# Mutations in a minibinder against a CdiA-CT RNase A domain

The target is a bacterial CdiA-CT RNase A domain-containing protein from Pseudomonadota.

Target sequence: MFTVNLFSGKTKNRVLSGAFAATFMAFSFSSWALNGPACNFPQAGGEAAWAAAQDNAGGHLVQCHIGQNQAWLTQRVNGGQPGCPQTATASAWLSAQAMWTQVGADIQAFCAQQVLNQNRFVINTQMNGNGAVNVGLGVNNNGAFNIANNRTAITVMQNVNGQWHVLTSYPQ

Starting binder sequence: MTERQKELLEKYEEVKGKDPEGLKKVAEEIRAYLEKDGDELIREYVKNNTPDQLVEFFLIQFSDDPDKYIQ

Predicted complex (target, then binder):
Amino acid sequence: MFTVNLFSGKTKNRVLSGAFAATFMAFSFSSWALNGPACNFPQAGGEAAWAAAQDNAGGHLVQCHIGQNQAWLTQRVNGGQPGCPQTATASAWLSAQAMWTQVGADIQAFCAQQVLNQNRFVINTQMNGNGAVNVGLGVNNNGAFNIANNRTAITVMQNVNGQWHVLTSYPQ
Amino acid sequence: MTERQKELLEKYEEVKGKDPEGLKKVAEEIRAYLEKDGDELIREYVKNNTPDQLVEFFLIQFSDDPDKYIQ
Repeated sequence: MFTVNLFSGKTKNRVLSGAFAATFMAFSFSSWALNGPACNFPQAGGEAAWAAAQDNAGGHLVQCHIGQNQAWLTQRVNGGQPGCPQTATASAWLSAQAMWTQVGADIQAFCAQQVLNQNRFVINTQMNGNGAVNVGLGVNNNGAFNIANNRTAITVMQNVNGQWHVLTSYPQ
Repeated sequence: MTERQKELLEKYEEVKGKDPEGLKKVAEEIRAYLEKDGDELIREYVKNNTPDQLVEFFLIQFSDDPDKYIQ
């Protein structure tokens, strides 16, 4: 866990004890990392719990985009699913682990930046695989298709009261 | 949305699915907007992404109804 307020902790305050209130204002100005369930990264094997935490915070990552099969995605395209409005193309990661493997580094990089003045940010990930491994499944008007590990992915970050969560993520 | 963002979104909606040449033109205008008015993160995306990806980014990031453009 990166403590965003490393400079506001007891150690940072002691280092700057001679610089009281002005120093505290400078530390506040220098916040380093974003907070929230998206930025509390999973350990290996914890990807499903991390993904569920996003939905608990207001996202529809697991609800709409992790583990859904062809029949489910086809219904989403044809009329929608509970909590997952109809779309012309519907896709899902095969698992939370597949998602994290492909987009986790970009989420980590997003979370390492300073506080943003926006409440929503779109991450576009170029996956780095060779195309030999499927990481997702999609459906459109032409039928179902596999999504390989050399395609792209969208991840939408959302900020609620200073806490970032993943609103949605899907391979393309 | 700013006035420029509304204008670009309306132009996109007018041409999508109807006017491929117009869509290319709107995509170029969106790229120029992002290069000029985007913050550091947005400008980095402009460098690293295709016109279609930038259009998708713009729609999701700036629309008053982003659920229209998100899966």

All structures described here, and all gains, losses and neutral effects on binding, are computed rather than measured.

## Glu56Asp and Gln71His

The binder is changed by Glu56Asp and Gln71His, and the predicted result is impaired binding. In helix 4, Glu56 hydrogen-bonds to target Tyr170 and Gln172, whereas the shorter aspartate only grazes Gln172. At the C-terminus, histidine stays against target Thr89 and Tyr170 but lacks the glutamine's hydrogen bonds to His65 and Ser91. Either loss could be responsible, and the starting design remains the parent sequence.

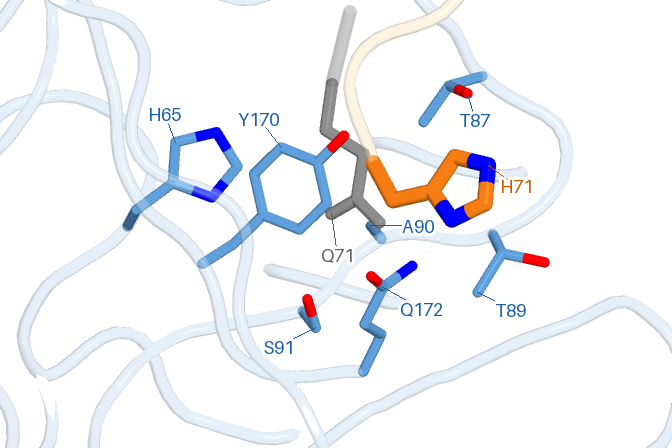
Gln71His near target His65, Ser91 and Tyr170, with the old side chain in gray, the new one in orange and target residues in blue. Throughout, dashed lines are the polar contacts of just the one model drawn; the text goes by what most predictions agree on, which may be fewer bonds.

## Gln61Trp

The modelled interaction between the target and the Gln61Trp variant suffers. Gln61, in helix 4, hydrogen-bonds to the backbone of target Arg120 and Val122. Tryptophan instead lies against target Val4, Asn5 and Leu6 in a displaced complex, and binder Leu41 loses its packing. The exposed strand backbone probably suits a slender amide better than a bulky ring.

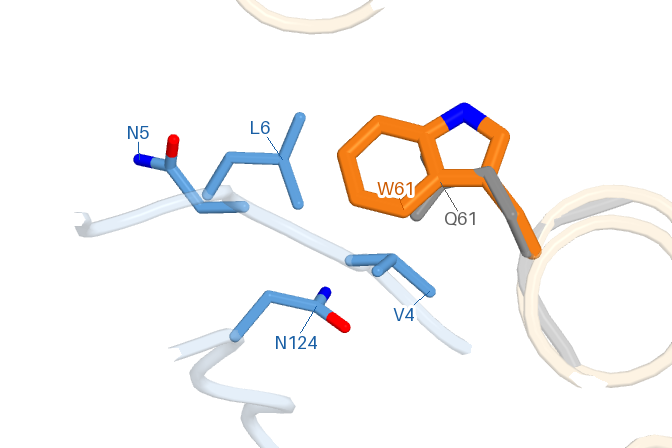
Gln61Trp near target Val4, Asn5 and Leu6, with the old binder superposed on the new pose.

## Leu41Gln and Tyr45Asn

In summary, Leu41Gln with Tyr45Asn is a predicted improvement. The original helix 3 residues both rest on target Phe121, with Leu41 also reaching Leu116 and Tyr45 reaching Ile123. After the binder repositions, Gln41 only brushes target Asp106, while Asn45 hydrogen-bonds to the backbone of Asn124. Binder Asn48 also gains a bond to target Gln126. These polar contacts may outweigh the lost packing, although neither mutation can be credited alone. Both enter the parent sequence.

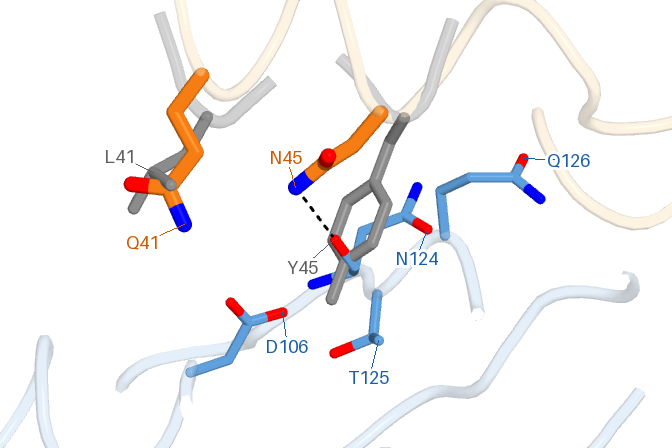
Leu41Gln and Tyr45Asn near target Asp106, Asn124 and Gln126, with the old binder superposed on the new pose.

## Asn45Ala

For this binder, Asn45Ala is expected to hinder binding. Alanine cannot make the side-chain hydrogen bond to the backbone of target Asn124 and scarcely reaches that residue. No other contact changes stand out, which suggests that the amide itself contributes.

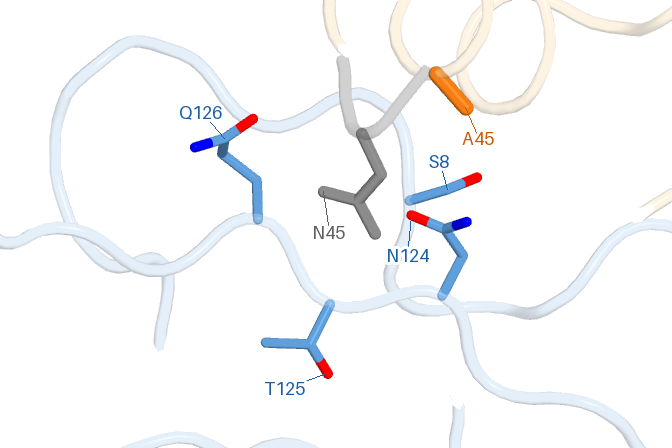
Asn45Ala beside target Asn124, Thr125 and Gln126.

## Glu56Leu and Gln71Tyr

Glu56Leu and Gln71Tyr together make the binder bind less well in the model. Leucine trades hydrogen bonds with target Tyr170 and Gln172 for nonpolar contact with Ile154. Tyr71 lies against target Thr87 and Tyr170, without the glutamine's bonds to His60, Thr89 and Ser91. The binder also moves, separating Asn45 from the Asn124 backbone. Lost polar anchoring is a plausible cause.

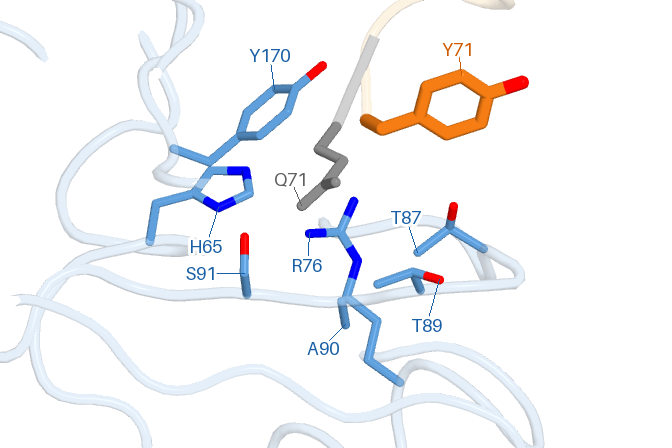
Gln71Tyr among target His65, Thr87, Ser91 and Tyr170.

## Asn45Phe

When the binder is modified by Asn45Phe, its predicted affinity falls sharply. No reliable complex emerges, so the new contacts are unknown. Phenylalanine cannot replace the amide's bond to the backbone of target Asn124. Size alone is an incomplete explanation, because the starting design accommodates tyrosine here in a different orientation.

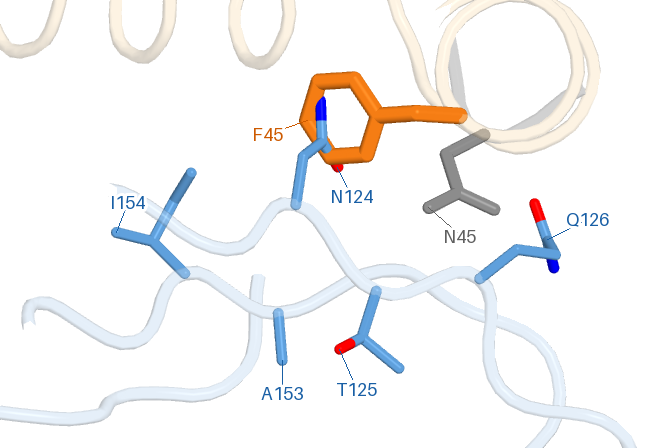
Asn45Phe near target Asn124, Gln126 and Ile154, with the variant superposed on the earlier design's pose.

## Asn45Ile and Asp67Glu

The binder receives Asn45Ile and Asp67Glu, and weaker computed binding follows. Isoleucine touches target Asn124 without hydrogen-bonding to it. In the C-terminal loop, the salt bridge from Asp67 to target Arg120 gives way to a glancing contact between glutamate and Leu167 as the binder shifts. The result fits a preference for asparagine at 45, but the two effects are not separated.

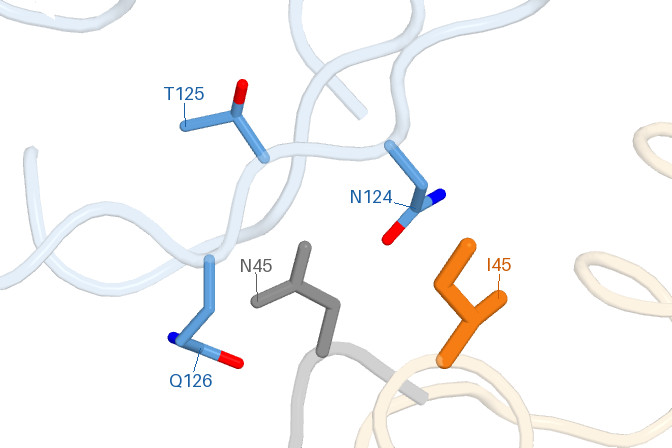
Asn45Ile beside target Asn124, Thr125 and Gln126.

## Gln41Glu and Asn45Phe

The predicted interaction with the Gln41Glu, Asn45Phe variant suffers greatly, and the binder cannot be placed with confidence. Glutamate could be repelled by target Asp106, which Gln41 lightly contacts. However, Asn45Phe alone has a similar outcome, so this design says little about charge at position 41.

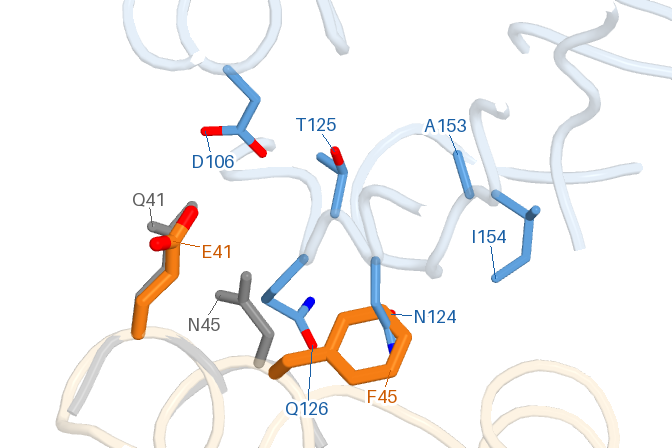
Gln41Glu and Asn45Phe near target Asp106 and Asn124, with the variant superposed on the earlier design's pose.

## Glu56Ile

Glu56Ile amounts to a neutral change in predicted binding. The hydrogen bonds to target Tyr170 and Gln172 disappear, and isoleucine only skims Ile154. The binder resettles with Gln41 against target Leu116 and Asn45 against Phe121, perhaps compensating. The glutamate's bonds therefore appear dispensable here, though the parent sequence keeps Glu56.

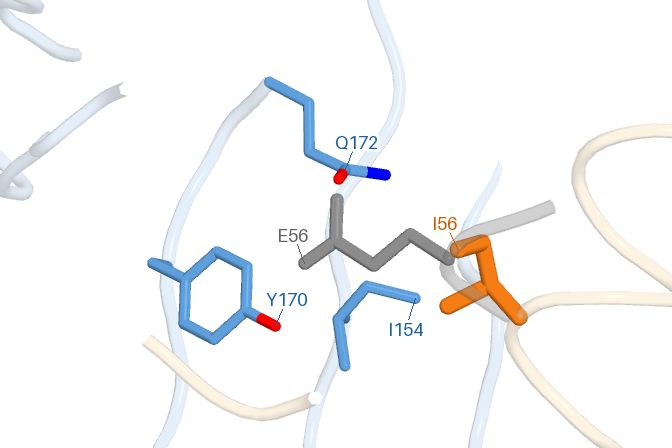
Glu56Ile near target Ile154, Tyr170 and Gln172.

## Asn49Ser

In this binder, Asn49Ser strongly hinders modelled binding. From the loop between helices 3 and 4, Asn49 hydrogen-bonds to target Asn124 and Thr152. Serine makes only marginal contact with Asn124, and the displaced binder also loses the bond from Asn48 to target Gln126. Serine is probably too short to hold this part of the interface.

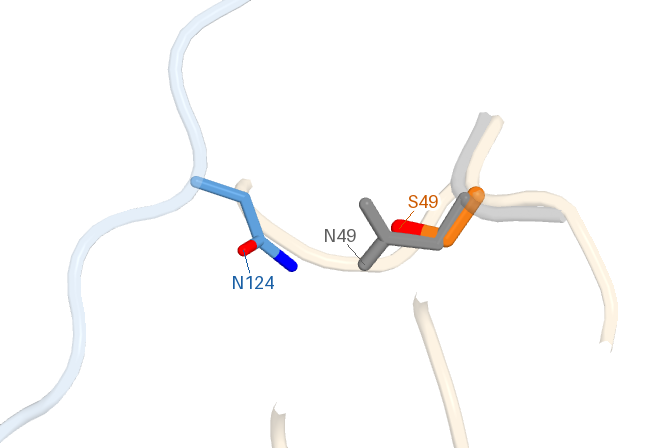
Asn49Ser beside target Asn124, with the old binder superposed on the new pose.

## Glu56Val and Tyr69Arg

With Glu56Val and Tyr69Arg, the binder is predicted to bind far worse, and no dependable complex is obtained. Both original residues contact target Tyr170, although Tyr69, in the C-terminal loop, does so only faintly. The tolerance of isoleucine at 56 casts some suspicion on Arg69, but the contacts do not settle the cause.

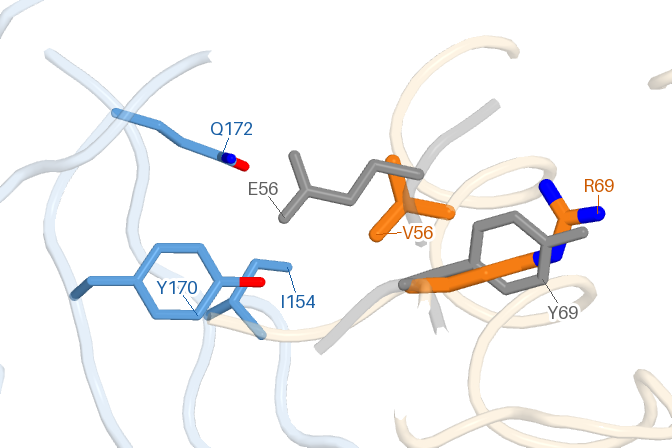
Glu56Val and Tyr69Arg near target Ile154, Tyr170 and Gln172.

## Ile60Val and Gln71Tyr

On introduction of Ile60Val and Gln71Tyr, the expected affinity falls. In a shifted complex, valine preserves the helix 4 contact with target Val122 and adds Val156 and a backbone bond to Arg120. Tyr71 again lacks the bonds to target His60, Thr89 and Ser91. The terminal mutation is thus the likelier liability, although it is not tested alone.

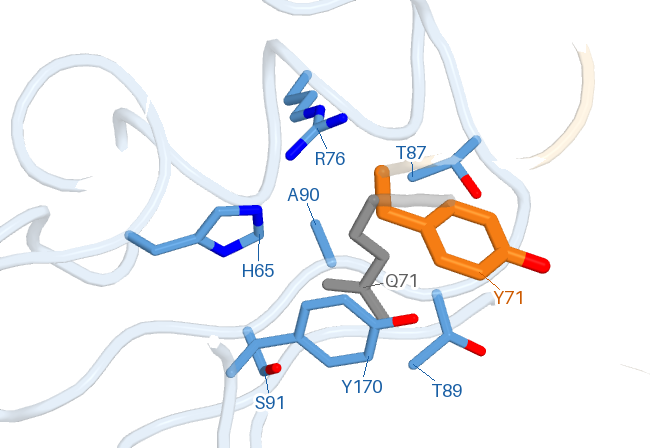
Gln71Tyr near target His65, Thr89, Ser91 and Tyr170.

## Pro66Tyr

The binder is changed by Pro66Tyr, and predicted binding is enhanced. Proline, in the C-terminal loop, hardly meets target Arg120, whereas tyrosine rests against Arg120 and Leu167. Its broad ring probably suits their long aliphatic portions. The binder also reorients, so that Asn45 now bonds to the backbone of target Val122, Gln41 bonds to Gln113, and Asn49 loses its bond to Asn124. Tyr66 is carried into the parent sequence.

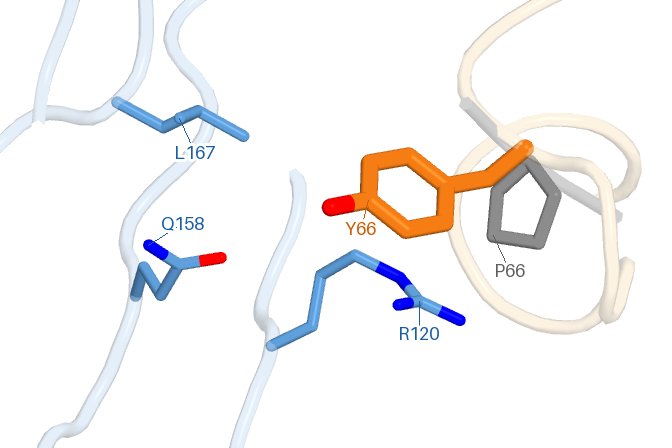
Pro66Tyr near target Arg120, Gln158 and Leu167.

## Asn45Leu and Phe57Val

The computed interaction with the Asn45Leu, Phe57Val variant is weakened. Leucine stays against target Phe121 but cannot bond to the Val122 backbone. In helix 4, Val57 still contacts target Val122, though with a smaller side chain. New bonds from binder Asn49 and Gln53 to target Asn124 apparently do not compensate, and either mutation may contribute.

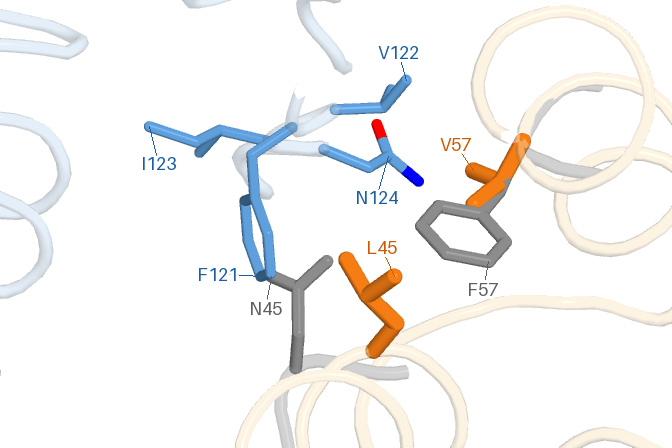
Asn45Leu and Phe57Val along target Phe121, Val122, Ile123 and Asn124.

## Ile70Phe

Ile70Phe is, by prediction, a major setback. Near the C-terminus, Ile70 fits against target Pro85 and Thr168. Phenylalanine instead contacts Val122 in a rearranged complex, where binder Asn45 loses its backbone partner and Glu56 leaves target Ile154. The ring may be too large for the isoleucine's site.

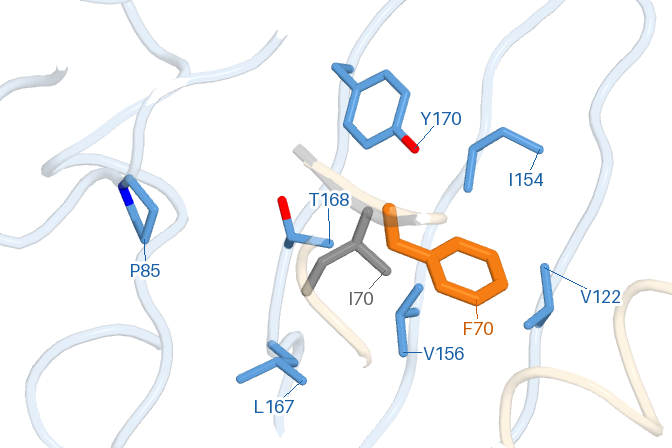
Ile70Phe among target Pro85, Val122 and Thr168.

## Asn49Tyr

For this binder, Asn49Tyr greatly helps predicted binding. In the current parent sequence, Asn49 has little contact with target Asn124. Tyrosine both lies against that residue and hydrogen-bonds to its backbone, although binder Gln41 loses its bond to target Gln113. Together with the serine result, this suggests that the loop needs reach as well as a polar tip. Tyr49 joins the parent sequence.

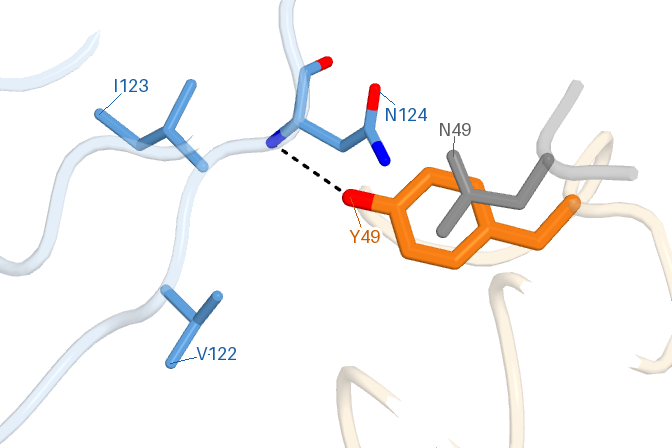
Asn49Tyr beside target Val122, Ile123 and Asn124.

## Asp67Ala

Asp67Ala leaves the binder's modelled binding about the same. Asp67 no longer forms its earlier salt bridge and only grazes target Pro85 and Gln86. Alanine likewise grazes Pro85, so there seems to be little to lose. The parent sequence retains Asp67.

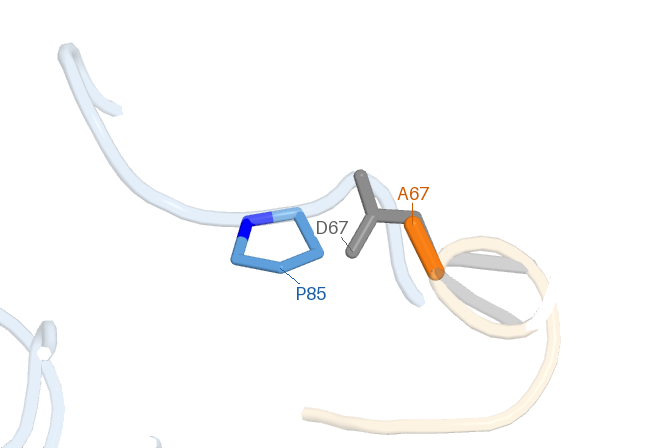
Asp67Ala beside target Pro85.

## Overall best design

The best design carries Leu41Gln, Tyr45Asn, Asn49Tyr and Pro66Tyr. It is predicted to bind far better than the starting design, with a confidently modelled interface.

Final binder sequence: MTERQKELLEKYEEVKGKDPEGLKKVAEEIRAYLEKDGDEQIRENVKNYTPDQLVEFFLIQFSDDYDKYIQ

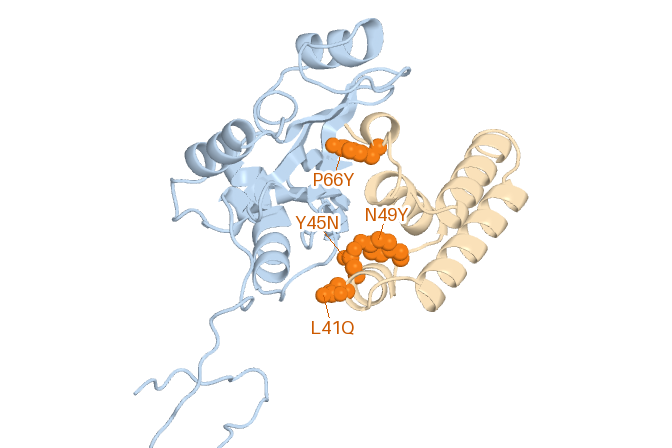
The final complex, with the target in pale blue, the binder in pale orange and side chains that differ from the start as orange spheres.

## What the predictions favor against this target

The predictions favor hydrogen bonding to the backbone of the target strand from Arg120 to Asn124. Binder Asn45 and Gln61 supply amides, and Tyr49 combines a long reach with a hydroxyl. Phe57 and Ile60 add hydrophobic cover over target Val122, while Gln41 lies against Leu116.

In the binder's tail, the models favor tyrosine at 66, which covers target Arg120 and Leu167 and bonds to Gln158 in the final complex. They prefer isoleucine to phenylalanine at 70, beside target Pro85 and Thr168. Glutamine at 71 anchors the terminus around target His65, Thr89 and Ser91, although its replacements are tested only alongside other mutations.

The changes to avoid are nonpolar residues in place of Asn45, a short side chain at 49, bulky rings at 61 or 70, and probably rings at 71. Acidic side chains at 56 and 67 appear less important, since Glu56Ile and Asp67Ala are each predicted to be neutral in the parent sequence tested.